The target was the possible protein ThiS from Actinomycetota.

Target sequence: MIVVVNEQQVEVDEQTTIAALLDSLGFGDRGIAVALNFSVLPRSDWATKICELRKPVRLEVVTAVQGG

Starting nanobody, with residues numbered sequentially along the chain: EVQLLESGGGLVQPGGSLRLSCAASGRTDSIGGMGWFRQAPGKGREFVATINWARGSAYYGDSVKGRFTISRDNSKNTAYLQMNSLRAEDTAVYYCAARSIRPGGGLSLDLEIYWGQGTQVTVSS

Computed backbone of the complex, before any changes:
């Protein structure tokens, strides 16, 4: 299936989790934040499989502002 | 701004092995991952393998799982694809790809993909 990550269309296996997708694209798991369809997606939800998400799937990965 | 130098293709018999290499140069500090796609005659480009540059985690297309292994050497900015148990259907031009992740202004991140020129792999008796 096709998902959008930072305005790029990416073909993914539906059984892939959000965490595995981000890792396969080269993102680290620190210093970034993720929004799903314009809503913040907490790190605890990154284990969600792509097939479980309401379509269309649009992810935005941004630099996290870290307070310490 | 990333250049990819590919090597290691060639002709091999079914059941044989080849190792592809892809060395990155230029703005390599932005590389988040590297991998391979392939294109057989008359077909579209197919995902083969990718490796996360920092973490070393590897991902494979279904058609190559268990036969191909991707690895990397960060000190040489080089990824390797070990191809074992090769079959006629693995015949294709193999393209190295590097995924760049760069600041895009503010908190945004820009994704780019850079391609090598391709390396022919032919599996034939």
């Amino acid at each position: 299936m096709i998902v959008v990550v930072n305005e790029q269309q990416v073909e993914v296996d539906e059984q892939t989790t959000i965490a595995a997708l981000l890792d396969s694209l080269g993102f680290g798991d620190r210093g970034i934040a993720v929004a799903l369809n314009f809503s913040v997606l907490p790190r605890s939800d990154w284990a969600t499989k792509i097939c479980e998400l309401r379509k269309p799937v649009r992810l935005e990965v941004v630099t996290a502002v870290q307070g310490g | 701004e990333v250049q990819l130098l590919e090597s290691g293709g060639g002709l091999v018999q079914p059941g044989g092995s080849l190792r592809l290499s892809c060395a990155a140069s230029g703005r390599t500090d932005s590389i988040g991952g590297m991998g391979w796609f392939r294109q057989a005659p008359g077909k579209g480009r197919e995902f083969v393998a990718t490796i996360n540059w920092a973490r070393g985690s590897a991902y494979y297309g279904d058609s190559v799982k268990g036969r191909f292994t991707i690895s990397r050497d960060n000190s040489k900015n080089t990824a390797y694809l070990q191809m074992n148990s090769l079959r006629a259907e693995d015949t294709a031009v193999y393209y190295c790809a590097a995924r760049s992740i760069r600041p895009g202004g503010g908190l945004s991140l820009d994704l780019e993909i850079y391609w090598g020129q391709g390396t022919q792999v032919t599996v034939s008796s």

Every structure and every effect on binding described here was computed, not measured.

We begin in the binder's CDR3, with Leu109 to Asp and Leu111 to Phe. According to the prediction, this design bound far worse than the starting nanobody, which remained the working design. Leu109 had rested against the target's Phe27, Val61 and Val62, and Leu111 against its Asn6, Gln8 and Phe27. The mutant had no reliable pose. Burying a carboxylate among nonpolar side chains is costly, which made Asp109 a suspect, though it was not tested alone.

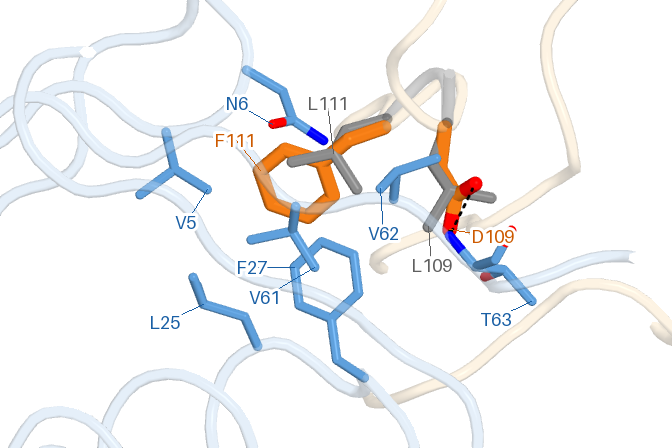
Leu109 to Asp and Leu111 to Phe near the target's Phe27, Val61 and Val62, with old side chains gray, new ones orange and target residues blue. Throughout, dashed lines are the polar contacts of just the one model drawn; the text counts only contacts that most of the models share.

Next came Tyr59 to Trp in CDR2 and Ile101 to Leu in CDR3. This design seemed, in the model, to bind much less strongly than the working design. Tyr59 had hydrogen-bonded to the target's Asp23 and leaned on Ser24, while Ile101 had covered the target's Gly26 and Phe27. With no dependable complex to inspect, we could not tell whether the larger ring or the shifted branch mattered.

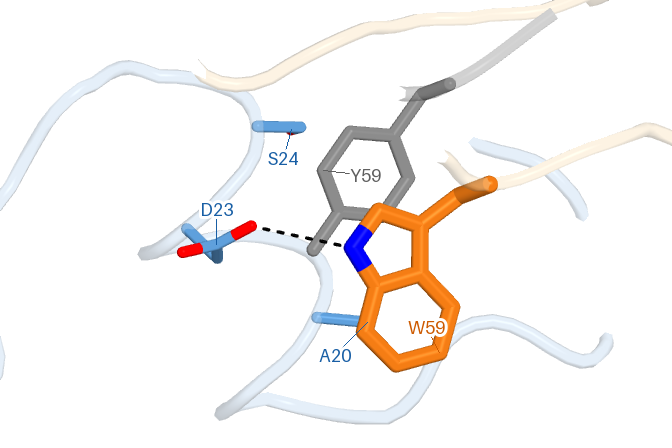
Tyr59 to Trp beside the target's Ala20, Asp23 and Ser24.

A binder carrying Ser57 to Arg in CDR2 and Arg99 to Val in CDR3 was predicted to outperform the working design, and replaced it. Val99 kept the contact with the target's Leu25, perhaps as a more natural partner for leucine than a charged residue. Arg57 only grazed the target's Asp23, to which the serine had hydrogen-bonded. Elsewhere, some contacts lapsed, while the binder's framework residues Phe37 and Phe47 reached the target's Glu11 and Asp13. Neither mutation could be credited separately.

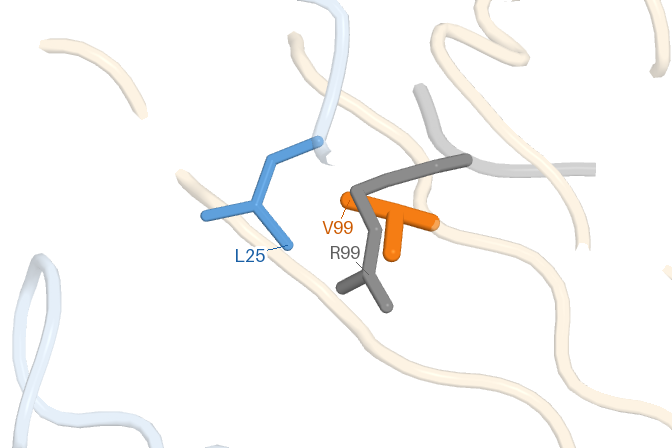
Arg99 to Val beside the target's Leu25.

When Gly33 to Ala was introduced in CDR1, the modelled complex was tighter, and the mutation was kept. The glycine had only brushed the target's Ser24, Leu25 and Gly26, where a helix gives way to a loop. Alanine settled against Leu25, so its methyl group probably filled a small gap.

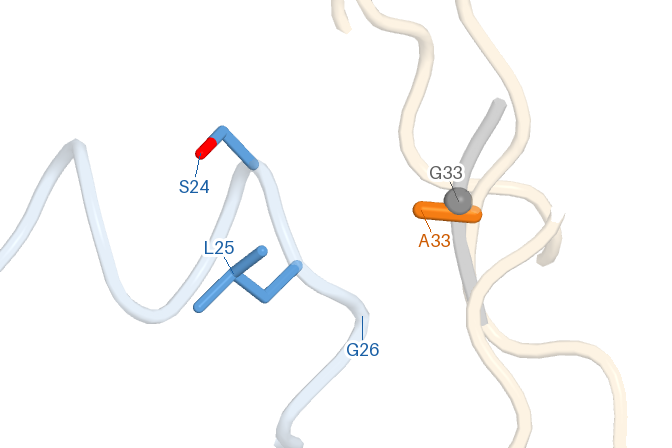
Gly33 to Ala beside the target's Ser24, Leu25 and Gly26.

The combination of Asn52 to Leu, Arg57 to Phe and Leu111 to Val deserved a look, because it severely impaired predicted binding. The binder's Asn52, in CDR2, had hydrogen-bonded to both the side chain and backbone of the target's Asp23, which a leucine side chain cannot do. Phe57 removed a positive charge near that aspartate, and Val111 had less reach toward the target's Phe27. No credible pose emerged to separate these explanations.

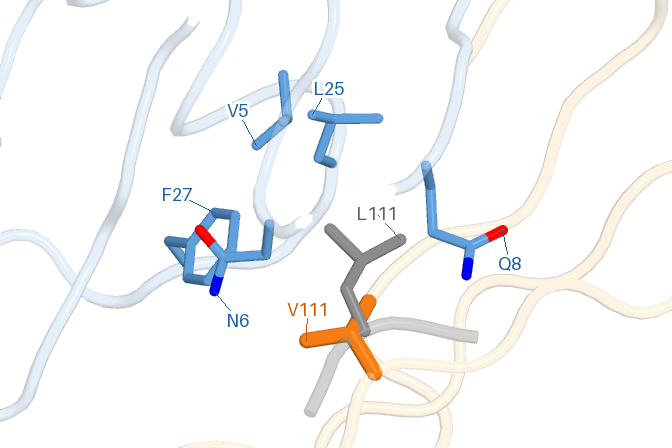
Leu111 to Val near the target's Val5, Gln8 and Phe27, with the variant laid onto the earlier design's pose.

With Val99 to Asp, the prediction was for poorer binding than the working design. Valine had sat against the target's Leu25, whereas aspartate hardly met it, and the binder's Leu111 also lost the target's Phe27. A short, charged side chain apparently offered Leu25 too little nonpolar surface, something even the original arginine could supply with its long stem.

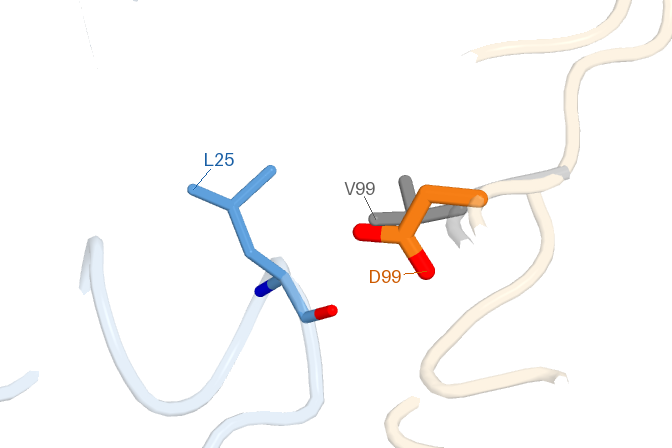
Val99 to Asp beside the target's Leu25.

The design with Asn52 to Asp, Leu107 to Glu and Leu109 to Phe appeared to bind far less strongly in the calculation. The binder's Leu107 had formed backbone hydrogen bonds with the target's Thr63 and lain against Thr63 and Val65. The mutant could not be placed with confidence. Plausibly, Glu107 suited that surface poorly, Asp52 repelled the target's Asp23, or Phe109 fitted less well than leucine.

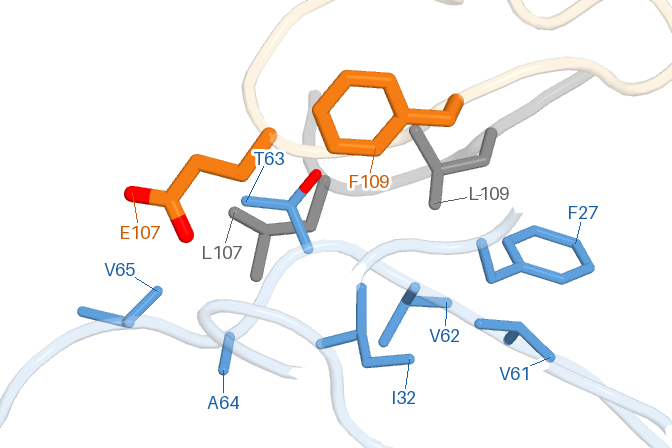
Leu109 to Phe and Leu107 to Glu near the target's Phe27, Val61, Thr63 and Val65, with the variant laid onto the earlier design's pose.

Then came a binder carrying Ile31 to Val, Leu109 to Pro and Leu111 to Phe, which was predicted to underperform the working design. Its position 31, in CDR1, made no lasting contact either way. Phe111 spread across the target's Val5, Asn6, Gln8, Leu25 and Phe27. Pro109, however, met only the target's Thr63, giving up the leucine's nonpolar partners and its backbone hydrogen bond to Asn6, and the binder's Leu107 lost its packing too. Proline has no backbone NH and may have reshaped the loop.

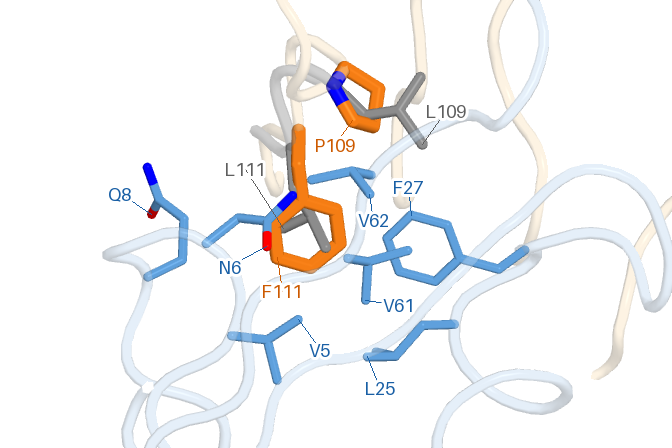
Leu111 to Phe and Leu109 to Pro near the target's Val5, Phe27, Val61 and Val62.

When Thr50 to Val in CDR2 and Leu111 to Asp were introduced, the computed complex was much weaker. Thr50 had hydrogen-bonded to the backbone of the target's Ser24, and valine lacks the hydroxyl for that. Asp111 put a charge where leucine had met the target's Gln8 and Phe27. Either could have been responsible, and the pose was too uncertain to say.

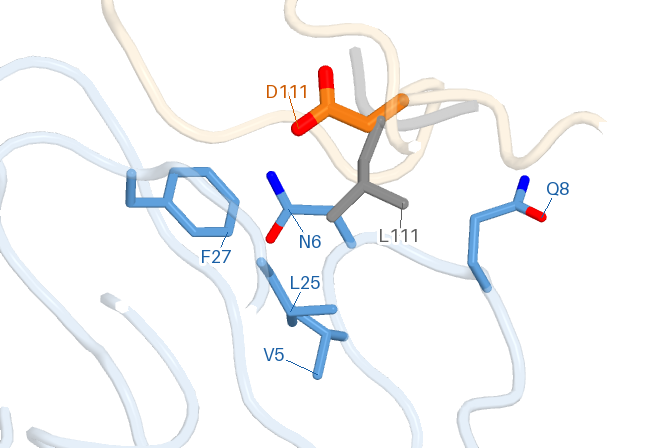
Leu111 to Asp near the target's Val5, Gln8 and Phe27, with the variant laid onto the earlier design's pose.

Pairing Arg102 to Gly with Leu109 to Tyr, both in CDR3, reduced predicted binding. Tyr109 kept the leucine's contacts, reached the target's Ile32 and hydrogen-bonded to its Thr63, while the binder's position 102 had no steady contact before or after. So the contacts did not explain the loss. The ring may have been strained, or glycine may have loosened the loop.

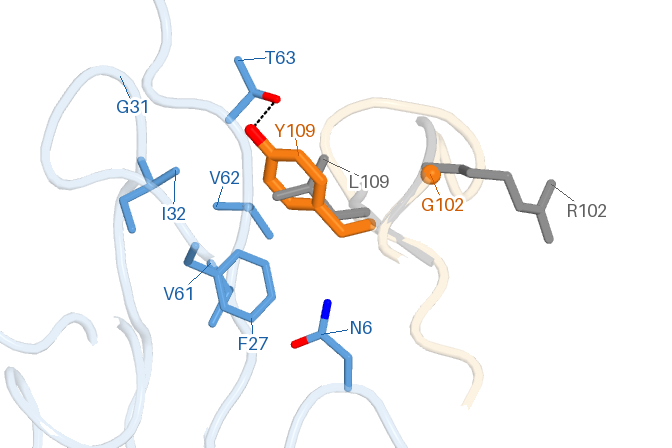
Leu109 to Tyr and Arg102 to Gly, with the target's Phe27, Ile32, Val61 and Thr63.

For Gly32 to Ser, Tyr59 to Asn and Leu111 to Thr, the prediction was better binding, and this became the working design. In CDR1, Ser32 turned a glancing contact into a hydrogen bond to the backbone of the target's Leu25 and packing against Gly26. The smaller Asn59 kept a hydrogen bond to the target's Asp23, and the binder's Arg57 now formed a salt bridge with that aspartate, perhaps having gained room. Thr111 traded the target's Phe27 for a hydrogen bond to Asn6.

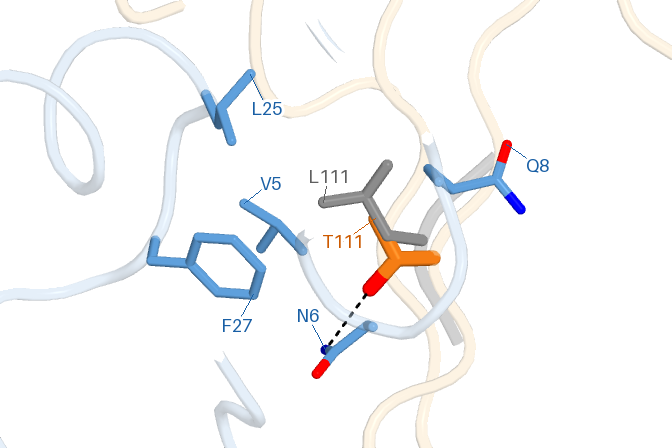
Leu111 to Thr beside the target's Asn6, Gln8 and Phe27.

The design with Arg55 to Lys, in CDR2, seemed to bind about as strongly as the working design in the model. Both side chains made a salt bridge with the target's Asp29, suggesting that either positive group would serve. Arginine stayed.

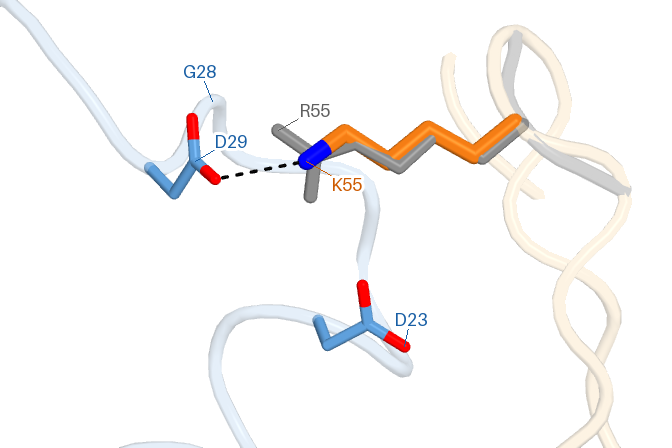
Arg55 to Lys near the target's Asp23, Gly28 and Asp29.

A binder carrying Thr111 to Leu matched the working design in predicted binding and was not adopted. Leucine gave up the hydrogen bond to the target's Asn6, regained Phe27 and kept the backbone bond to Gln8. That even trade suggested that the earlier gain had come from the binder's Ser32, Asn59 or both.

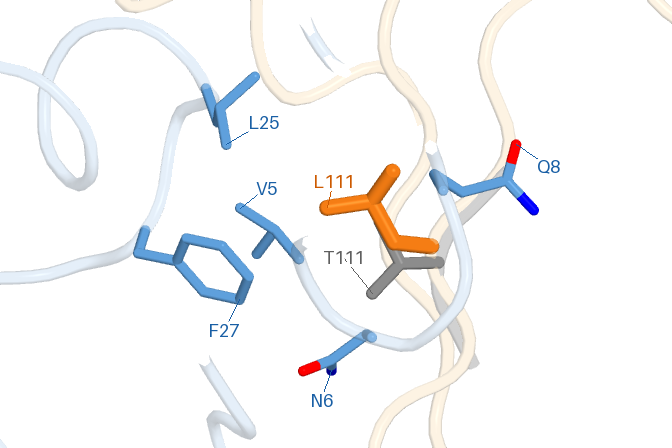
Thr111 to Leu beside the target's Asn6, Gln8 and Phe27.

When Val99 to Phe was introduced together with Thr111 to Leu, the modelled complex was tighter, and both were carried forward. Leu111 now lay against the target's Val5 and Gln8. Since that mutation alone had made no difference, Phe99 was the likely source of the gain. Like valine, it contacted the target's Leu25, but its ring presumably covered it more fully.

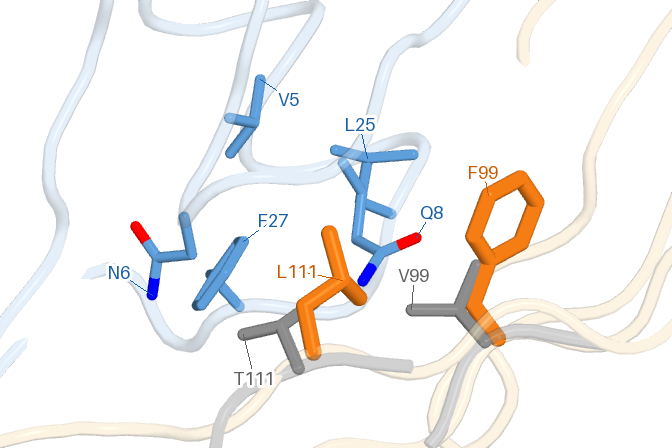
Thr111 to Leu and Val99 to Phe near the target's Val5, Gln8 and Leu25.

Asn52 to Gln, Leu111 to Phe and Ile113 to Lys together lowered predicted binding. Gln52 preserved the hydrogen bonds to the target's Asp23, and Phe111 extended to its Asn6, Leu25 and Phe27. Lys113, in CDR3, exchanged packing on the target's Gln8 for a hydrogen bond to the Gln9 backbone and a salt bridge with Glu11. The binder's Phe47 did lose the target's Asp13, but the contacts gave no clear reason for the decline.

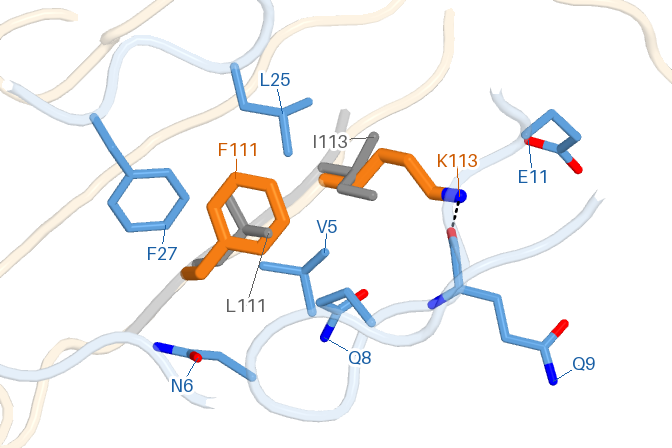
Leu111 to Phe and Ile113 to Lys near the target's Gln8, Gln9, Glu11 and Phe27.

With Ser32 to Ile, the binder was predicted to bind far worse than the working design. Isoleucine lay against the target's Gly26 and Phe27 but lost the hydrogen bond to the Leu25 backbone. The binder's Phe47 also left the target's Val12 and Asp13. Because glycine had been tolerated here without that bond, bulk was probably part of the problem, nudging the binder out of position.

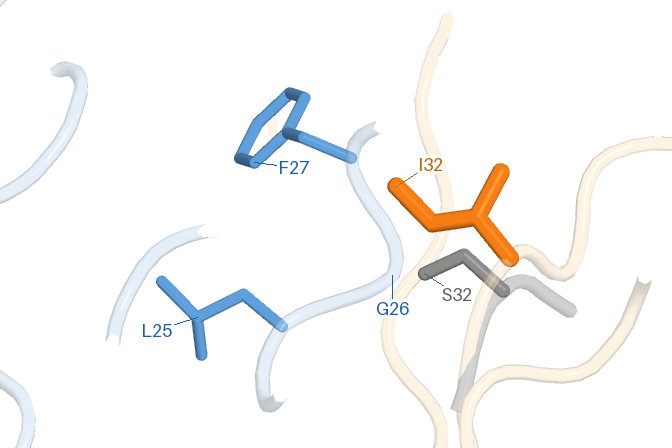
Ser32 to Ile beside the target's Leu25, Gly26 and Phe27.

The best design overall was therefore the one that introduced Phe99. It differed from the start at Ser32, Ala33, Arg57, Asn59 and Phe99, and was predicted to bind far better, with a confidently modelled interface.

Final sequence: EVQLLESGGGLVQPGGSLRLSCAASGRTDSISAMGWFRQAPGKGREFVATINWARGRANYGDSVKGRFTISRDNSKNTAYLQMNSLRAEDTAVYYCAAFSIRPGGGLSLDLEIYWGQGTQVTVSS

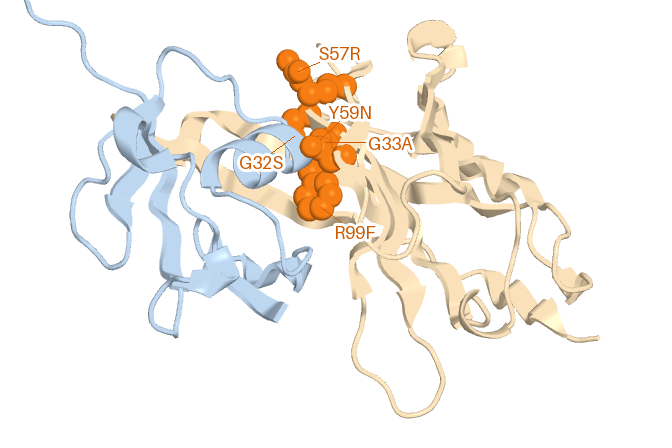
The whole final complex, with the target pale blue, the binder pale orange and side chains that differ from the start as orange spheres.

So what did this target want? Around its Leu25, the predictions favored close, compact packing: serine at binder position 32, alanine at 33 and a large nonpolar side chain at 99. Its Asp23, Ser24 and Asp29 were met by a polar CDR2, with hydrogen bonds from Thr50, Asn52 and Asn59 and positive charges at 55 and 57. In CDR3, the favored designs kept Ile101 on the target's Phe27, Leu107 along its Thr63 and Val65, and Leu109 against its Phe27, Val61 and Val62, while position 111 accepted leucine or threonine.

The predictions argued against isoleucine at binder position 32 and aspartate at 99. They also disfavored every design that replaced Leu109, changed Asn52 or put an acid into the CDR3 contact surface elsewhere, although those mutations always came with others. Extra contacts alone did not guarantee better predicted binding.